# Designing a nanobody against phage regulatory protein CII

The target is phage regulatory protein CII (CP76) from an unclassified Rhizobium.

Target sequence: MRLKSDHLRGISAEEVRTIKKATEAAYRLAGGVSVVTTRTRASISQLSKYASTNAENDETLIPLDIAVEVDRAAGSPIILTAYGEILGFQLVAAAPAEELEGAVTEADAHMIARKAMGLAEEIFSALEDNVIDALEKRTIIDKCHRLKRLVRDMVKRLGGA

Starting nanobody, numbered sequentially along the chain: EVQLVESGGGLVQPGGSLRLSCAASGRSSDIEVMAWYRQAPGKGRELVAGIILDFFKTYADSVKGRFTISRDNAKNTLYLQMNSLRPEDTAVYYCAATLEVTKETDFGNPNGWDYWGQGTLVTVSS

Predicted structure:
């Protein structure tokens, strides 16, 4: 009987190392694990394992909630950016609320396009079997509301005549 | 120690493009943080773009959307792709590096870098 309980992983060893390097860098930017352990639920021992590249820790990665807390303490979303790089996405900082009073920007156009495409994709997915269940209906409605707010905010900034 | 050598500067017309390179040698495989700075005549050094490891990038507002920082770890080389160049981009461009990320890592502080190159001149003029 061989131990084939090790699952095939959809994440490569190099991608795991990227997350662990980003995790260690985030700890140091935040002031070290002694600071991080005061801002998270994790012990120093747990935090060390999340960043360790030793083979015995290959499946011990930082939990998402702790990663958020660490990136906040570091003042930069270094861990989250590593995930984006692995998935082929780029993080863009959200605009401060007071910038919504200003001119319409190229970022606004990109945001509207992305939200509209996401809504359309959700509708197509829900219609694959010609049945929209209650969860899909709620998801579609939520996306509609988000897009409606973006359009309303843009009209307001343009002088909403 | 680490030595940094910039190249790729020159004279270019407004709207043109240049690609700067910074070759790192010595113990360059240990470098975790790099940046491009620039210094116009009569001014202090200012951040252009920075990178942690090979993926976490930051840019000065004046260059966002026009410049791209990247790093090739296999060649230990930092790049700056500069597009849509303007006369106000005229400056000596410097490569900067530090070995480790620390809590004191700050791209906005030109005094926080362990190593600097000698600079490469970029002139944007018609």
């Amino acid at each position: 009987m061989r131990l084939k309980s090790d699952h095939l992983r959809g994440i490569s060893a190099e991608e795991v190392r990227t997350i662990k390097k980003a995790t260690e860098a985030a700890y140091r930017l935040a002031g070290g694990v002694s600071v991080v352990t005061t801002r998270t639920r994790a012990s120093i021992s747990q935090l060390s394992k999340y960043a360790s590249t030793n083979a015995e820790n290959d499946e011990t990665l930082i939990p998402l909630d702790i990663a958020v807390e660490v990136d906040r303490a570091a003042g930069s979303p270094i861990i989250l950016t590593a995930y984006g790089e692995i998935l082929g996405f780029q993080l863009v900082a959200a605009a401060p609320a007071e910038e919504l009073e200003g001119a319409v920007t190229e970022a606004d156009a990109h945001m509207i396009a992305r939200k509209a495409m996401g809504l359309a994709e959700e509708i197509f997915s829900a219609l694959e079997d010609n049945v929209i269940d209650a969860l899909e209906k709620r998801t579609i409605i939520d996306k509609c509301h988000r897009l409606k707010r973006l359009v309303r905010d843009m009209v307001k900034r343009l002088g909403g005549a | 120690e680490v030595q940094l050598v910039e190249s790729g500067g020159g004279l270019v017309q407004p709207g043109g493009s240049l690609r700067l390179s910074c070759a790192a040698s010595g113990r360059s495989s240990d470098i975790e943080v790099m940046a491009w700075y620039r210094q116009a005549p009569g001014k202090g050094r200012e951040l252009v773009a920075g990178i942690i490891l090979d993926f976490f990038k930051t840019y000065a507002d004046s260059v966002k959307g026009r410049f791209t920082i990247s790093r090739d770890n296999a060649k230990n080389t930092l790049y700056l792709q500069m597009n849509s160049l303007r006369p106000e981009d005229t400056a000596v461009y410097y490569c900067a590096a530090t070995l480790e990320v620390t809590k004191e890592t700050d791209f906005g502080n030109p005094n926080g870098w362990d190593y600097w190159g000698q600079g490469t001149l970029v002139t944007v003029s018609s």

All structures and binding outcomes here are computed predictions, not measurements.

## 1. Phe55 to Thr, Val101 to Gln

As a variant of the starting sequence, this design is predicted to be a far weaker binder. In the original nanobody, Phe55 in CDR2 lies against target Ala22, Ile78, Thr81, Ala82 and Glu85, while Val101 in CDR3 meets target Ala25 and Leu29. The variant has no reliable pose, plausibly because polar side chains cover these largely nonpolar patches poorly.

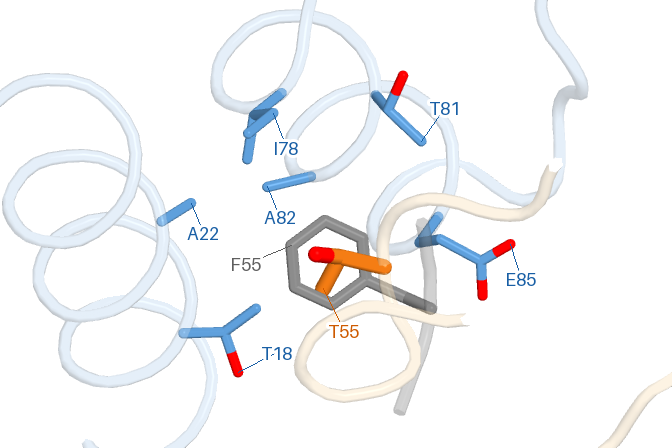
Phe55 to Thr, overlaid on the earlier pose, with the old side chain gray, the new one orange, and target residues including Ala22, Ile78 and Thr81 blue. Only one of the repeated predictions is pictured each time, with dashes for its possible hydrogen bonds; the text follows the consensus of the predictions, so the two can differ.

## 2. Glu32 to Trp, Leu53 to Met, Val101 to Tyr

These swaps seem to hurt predicted binding badly. In the parent sequence, meaning the best so far, Glu32 forms a salt bridge with target Arg28 and Leu53 rests against target Lys21. No dependable complex emerges. Losing the charge pair or crowding the valine's site could be responsible.

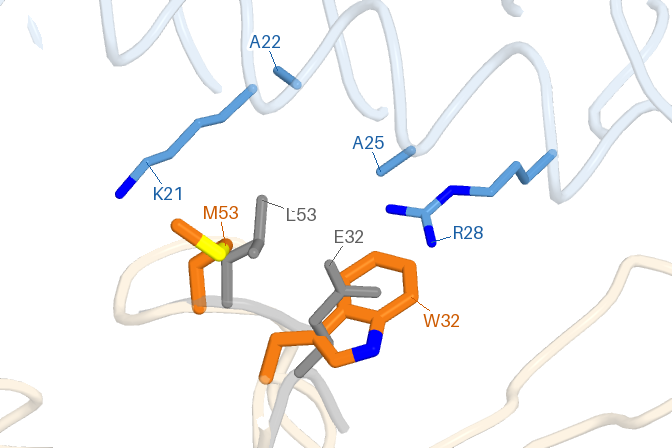
Leu53 to Met and Glu32 to Trp, overlaid on the earlier pose near target Lys21 and Arg28.

## 3. Phe56 to Ile, Thr105 to Tyr

In silico, affinity is on par with the parent sequence. Binder Phe56 spans target Ser76, Pro77, Ile78 and Thr81; isoleucine reaches only Thr81, while the new Tyr105 meets Ile78. The pose shifts, costing binder Lys103 its backbone hydrogen bond to target Arg28 but pairing binder Arg27 with target Asp142. Gains and losses appear to cancel, and neither swap is kept.

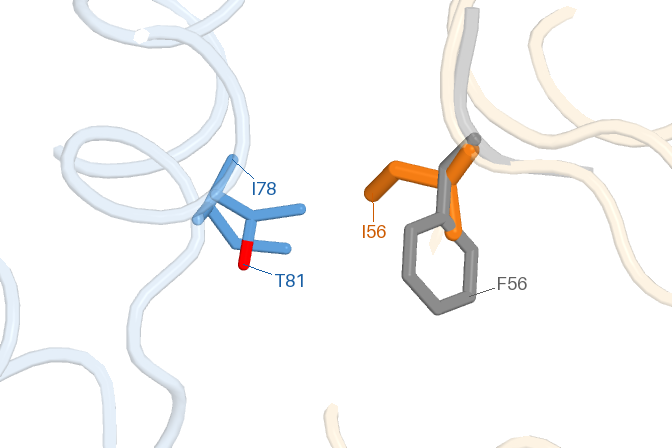
Phe56 to Ile near target Ile78 and Thr81, with the old binder overlaid on the new pose.

## 4. Phe55 to His, Val101 to Phe, Lys103 to Val

Judged against the parent sequence, the modelled hold is far looser, with no convincing pose. Binder Lys103 normally touches target Gly31 and bonds to the Arg28 backbone. A branched valine might disturb that geometry, although the more polar histidine and the bulkier phenylalanine are also suspects.

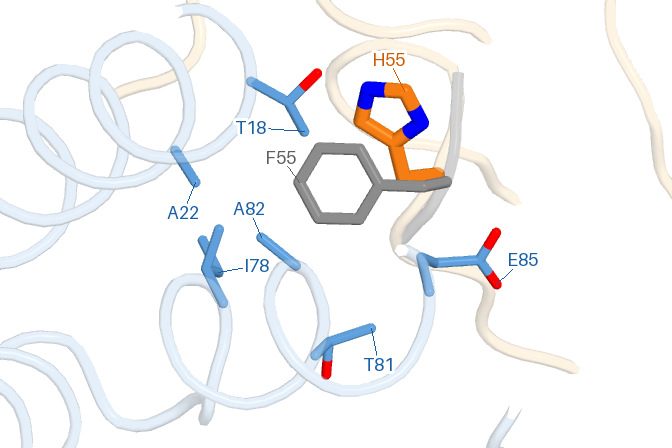
Phe55 to His, overlaid on the earlier pose near target Ala22, Ile78 and Ala82.

## 5. Phe56 to Tyr, Thr105 to Leu

The predicted change in binding is essentially none. Binder Tyr56 covers the same target residues as phenylalanine, suggesting that the site accommodates a hydroxyl. Binder Leu105 settles against target Leu29, which threonine only grazed, without evident benefit. The parent sequence stays.

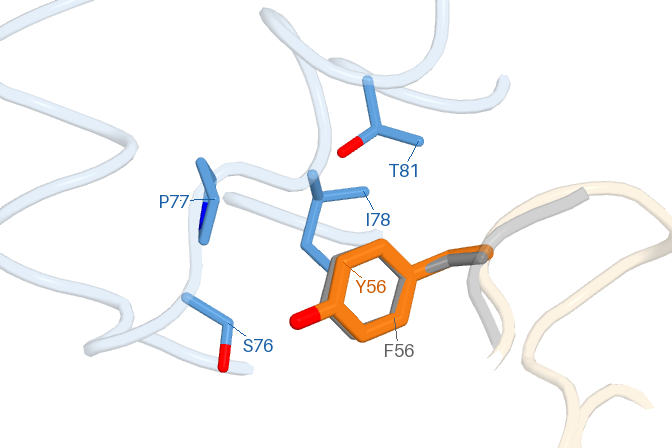
Phe56 to Tyr beside target Ser76, Pro77, Ile78 and Thr81.

## 6. Leu53 to Ile, Phe56 to Arg, Thr102 to Ile

This variant is expected to be a much weaker binder than the parent sequence, and it cannot be placed reliably. Binder Thr102 only brushes target Arg28 and Leu29, so the CDR2 swaps may matter more: arginine brings charge to the ring's site on target Pro77 and Ile78, and isoleucine alters the shape facing target Lys21.

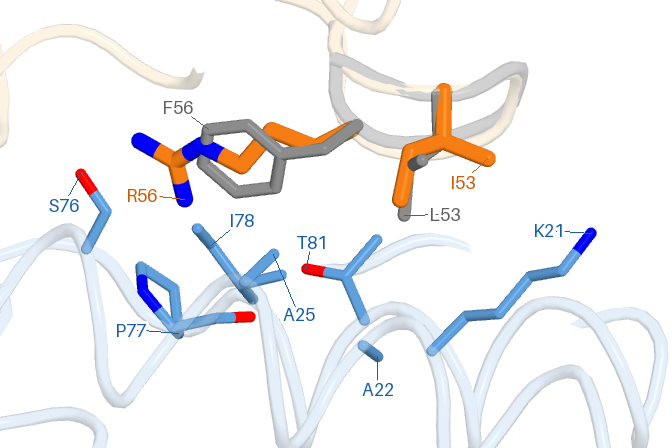
Phe56 to Arg and Leu53 to Ile, overlaid on the earlier pose near target Lys21, Pro77 and Ile78.

## 7. Phe55 to Tyr, Thr102 to Ser, Lys103 to Glu

This combination seems to help predicted binding and becomes the parent sequence. Binder Tyr55 keeps the ring's contacts and adds a hydrogen bond to the backbone of target Ile78, while binder Ser102 remains peripheral. Binder Glu103 retains lysine's contacts, touches target His145 and gains a backbone hydrogen bond with target Lys148. An acid may suit these basic surroundings, but no swap is tested alone.

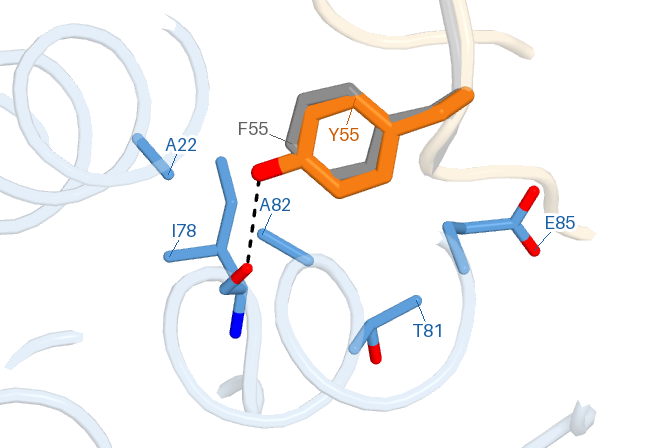
Phe55 to Tyr near target Ile78, Thr81 and Glu85, with the old binder overlaid on the new pose.

## 8. Tyr55 to Asn, Glu100 to Trp, Glu103 to Asn

Computed affinity declines sharply relative to the new parent sequence, and the pose becomes uncertain. Binder Glu100 hardly reaches target Arg28, so the likelier costs are the ring against target Ile78 and the acid near target Lys148.

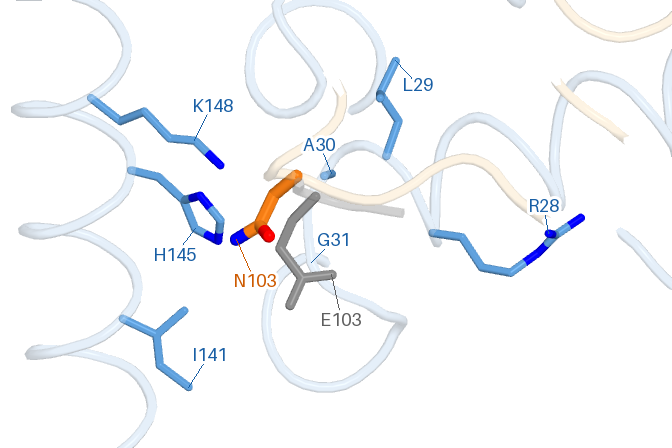
Glu103 to Asn, overlaid on the earlier pose near target Arg28, His145 and Lys148.

## 9. Glu32 to Gln, Leu53 to Val, Phe56 to Ile

Compared with the parent sequence, the predicted hold is much looser, without a trustworthy pose. Glutamine cannot preserve the salt bridge to target Arg28, and the other swaps shrink side chains facing target Lys21 and Pro77. Binder Ile56 is tolerated in design 3, but there the accompanying swap may compensate.

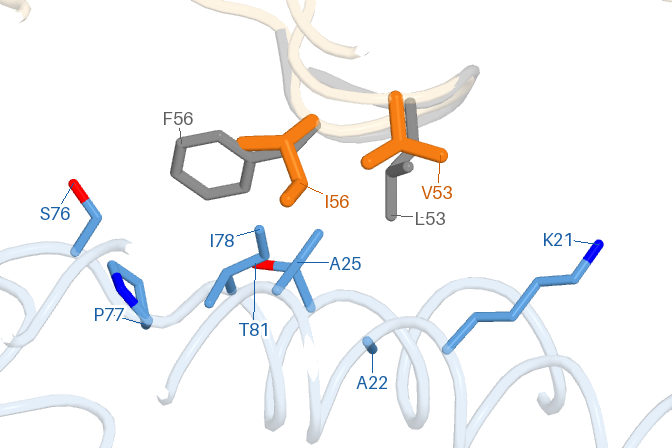
Phe56 to Ile and Leu53 to Val, overlaid on the earlier pose near target Lys21, Pro77 and Thr81.

## 10. Tyr55 to Phe, Trp113 to Phe

The calculation shows no appreciable change in binding. Although the pose shifts, binder Phe55 covers the same patch as tyrosine, so the lost hydrogen bond to target Ile78 appears dispensable. Binder position 113 makes no lasting target contact with either side chain. Neither swap is adopted.

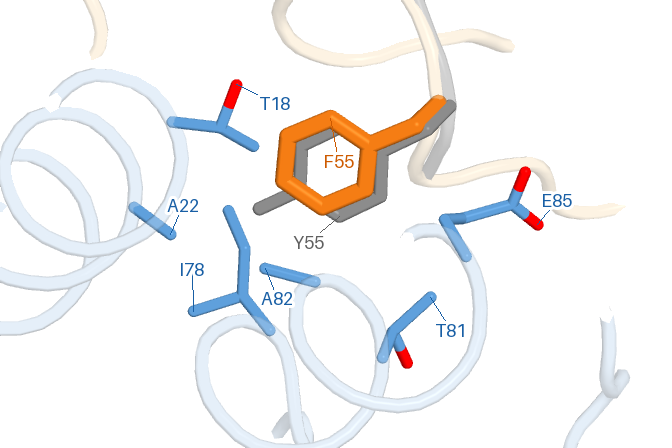
Tyr55 to Phe among target Ala22, Ile78, Thr81 and Ala82.

## 11. Tyr55 to Val, Phe56 to Tyr, Ser102 to Thr

This design is a weaker predicted binder than the parent sequence. In a shifted pose, binder Val55 reaches only target Thr18 and Ala22, and binder Tyr56 lacks the contacts with target Ser76 and Pro77. Binder position 102 stays marginal. A new salt bridge from binder Asp54 to target Lys21 apparently cannot replace the lost packing.

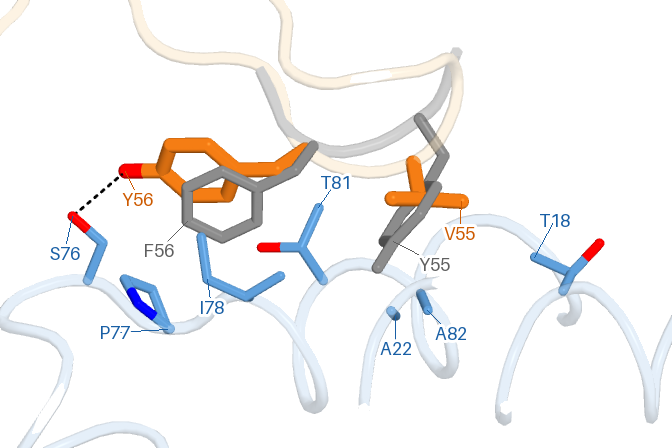
Tyr55 to Val and Phe56 to Tyr near target Thr18, Ala22 and Ile78, with the old binder overlaid on the new pose.

## 12. Tyr55 to Phe, Val101 to Tyr, Asp106 to Ile

These swaps seem to hurt modelled binding severely, leaving no credible pose. Binder Phe55 is already tolerated, and binder Asp106 has no stable target contact in this parent sequence. Suspicion falls on replacing Val101, whose packing on target Leu29 and backbone hydrogen bond to target Arg28 may leave no room for a ring.

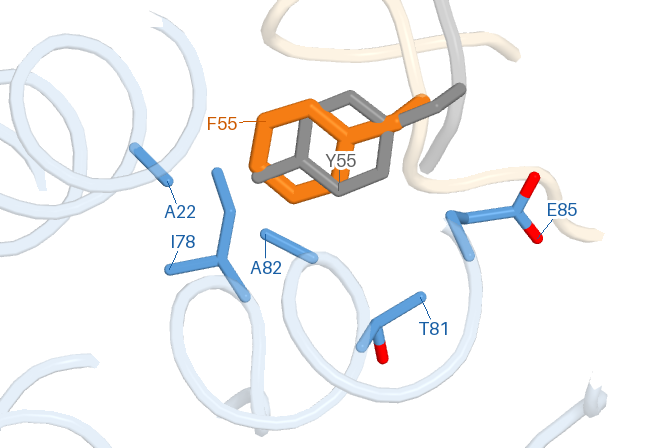
Tyr55 to Phe, overlaid on the earlier pose near target Ala22, Ile78 and Glu85.

## 13. Tyr55 to Phe, Glu104 to Gly

In silico, affinity improves over the parent sequence, and both swaps carry forward. Binder Phe55 again keeps the packing without the hydrogen bond. Binder position 104 only skims the target before and after, but its neighbours gain: Ser102 hydrogen-bonds to target Asp142, and Glu103 forms a salt bridge with target Lys143 and leans on Arg146. Glycine's flexibility may let CDR3 settle closer.

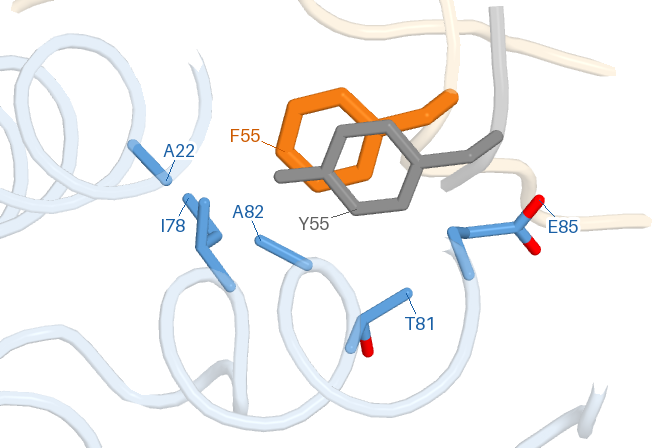
Tyr55 to Phe beside target Ala22, Ile78, Thr81, Ala82 and Glu85.

## 14. Glu103 to Trp, Asp114 to Gln

Against the parent sequence, the computed hold is far looser, and no pose is convincing. The swaps remove binder Glu103's salt bridges to target Lys115 and Lys143, and binder Asp114's to target Arg138. Lost charge pairing, perhaps worsened by tryptophan's bulk, is a likely cause.

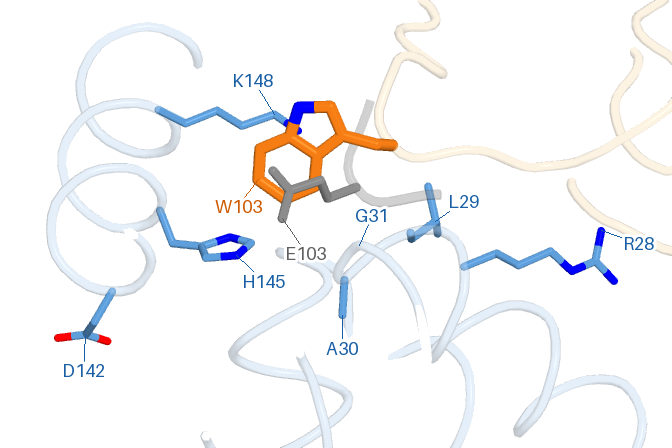
Glu103 to Trp near target Arg28, Gly31, Asp142 and His145.

## 15. Glu103 to Gln, Gly104 to Tyr, Asp106 to Glu

The predicted change in binding is a large decrease. Binder Gln103 keeps the backbone bond to target Arg28 but loses the salt bridges. In the parent sequence, Asp106 now touches target Arg149 and pairs with Arg152; the longer glutamate does neither, suggesting that reach matters alongside charge. Binder Tyr104 meets target His145, but hydrogen bonds from binder Ser102 and Asn109 disappear.

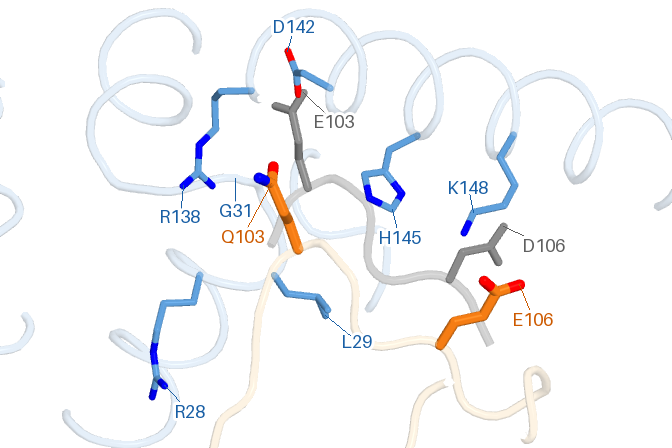
Glu103 to Gln and Asp106 to Glu, with target Arg28, Asp142, His145 and Lys148.

## 16. Gly104 to Tyr, Gly108 to Gln

This variant is predicted to bind about as well as the parent sequence, which stays. Binder Tyr104 lies against target Asp142, Lys143 and Arg146, while Gln108 finds no steady partner. Binder Glu103 trades its salt bridge with target Lys143 for one with Arg146, and binder Ser102 loses its hydrogen bond. Tolerance of tyrosine here points toward the other swaps in design 15.

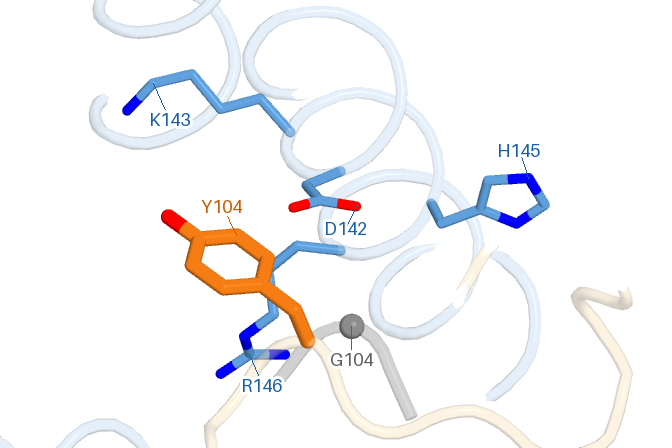
Gly104 to Tyr beside target Asp142, Lys143, His145 and Arg146.

## 17. Glu100 to Lys, Gly108 to Tyr, Asn111 to Gly

Together these swaps seem to help predicted binding, and all are kept. Binder Tyr108 rests on target Arg152, which glycine scarcely touched, possibly benefiting from a ring's attraction to positive charge. Binder positions 100 and 111 still only graze target Arg28 and His145, so their contacts explain little. Binder Glu103 gains a backbone hydrogen bond with target Asp142, while binder Thr105 leaves target Leu29. No single swap can be credited.

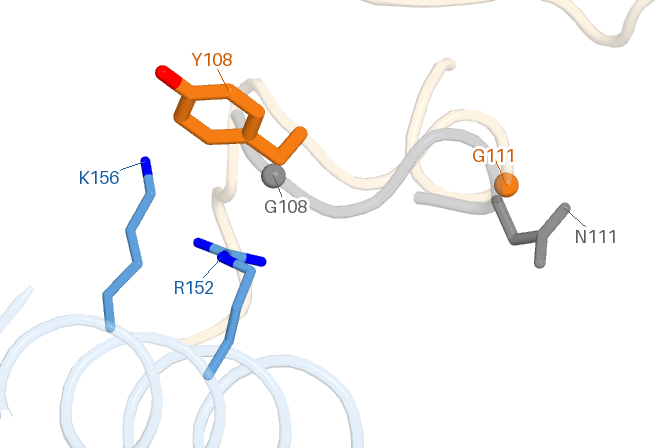
Gly108 to Tyr and Asn111 to Gly, with target Arg152 and Lys156.

## What the target wants

Design 17 is the best overall, with a confidently modelled interface and far better predicted binding than the start. It carries Lys100, Ser102, Glu103, Gly104, Tyr108 and Gly111.

Final sequence: EVQLVESGGGLVQPGGSLRLSCAASGRSSDIEVMAWYRQAPGKGRELVAGIILDFFKTYADSVKGRFTISRDNAKNTLYLQMNSLRPEDTAVYYCAATLKVSEGTDFYNPGGWDYWGQGTLVTVSS

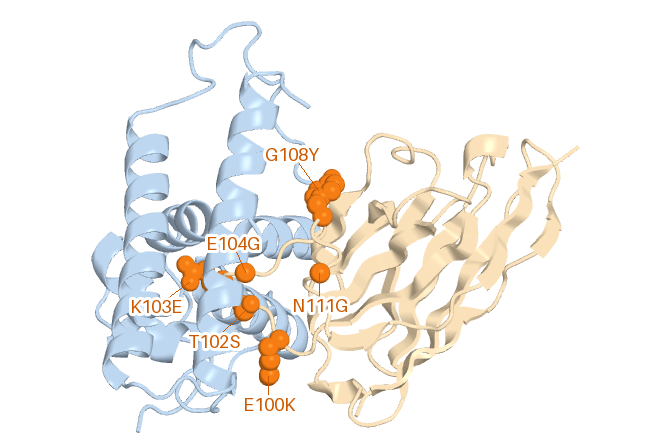
The final complex, with the target pale blue, the binder pale orange and side chains that differ from the start as orange spheres.

Although the swaps come in groups, the predictions favor aromatic rings, Phe or Tyr, at binder positions 55 and 56 to cover the patch around target Ile78 and Thr81. They also favor keeping binder Leu53 against target Lys21, compact Val101 against target Ala25 and Leu29, and Glu32 paired with target Arg28.

In CDR3, they favor acids facing basic residues: Glu103 for target Lys115 and Lys143, and Asp106 for target Arg152. Binder Ser102, Gly104 and Asn109 add hydrogen bonds to target Asp142 or His145, and Tyr108 adds packing on target Arg152, though binder position 104 also accepts tyrosine.

The predictions disfavor designs with small or strongly polar residues at binder position 55, a charge at 56, larger side chains at 101, neutral replacements for Glu32 or Glu103, or a longer acid at 106.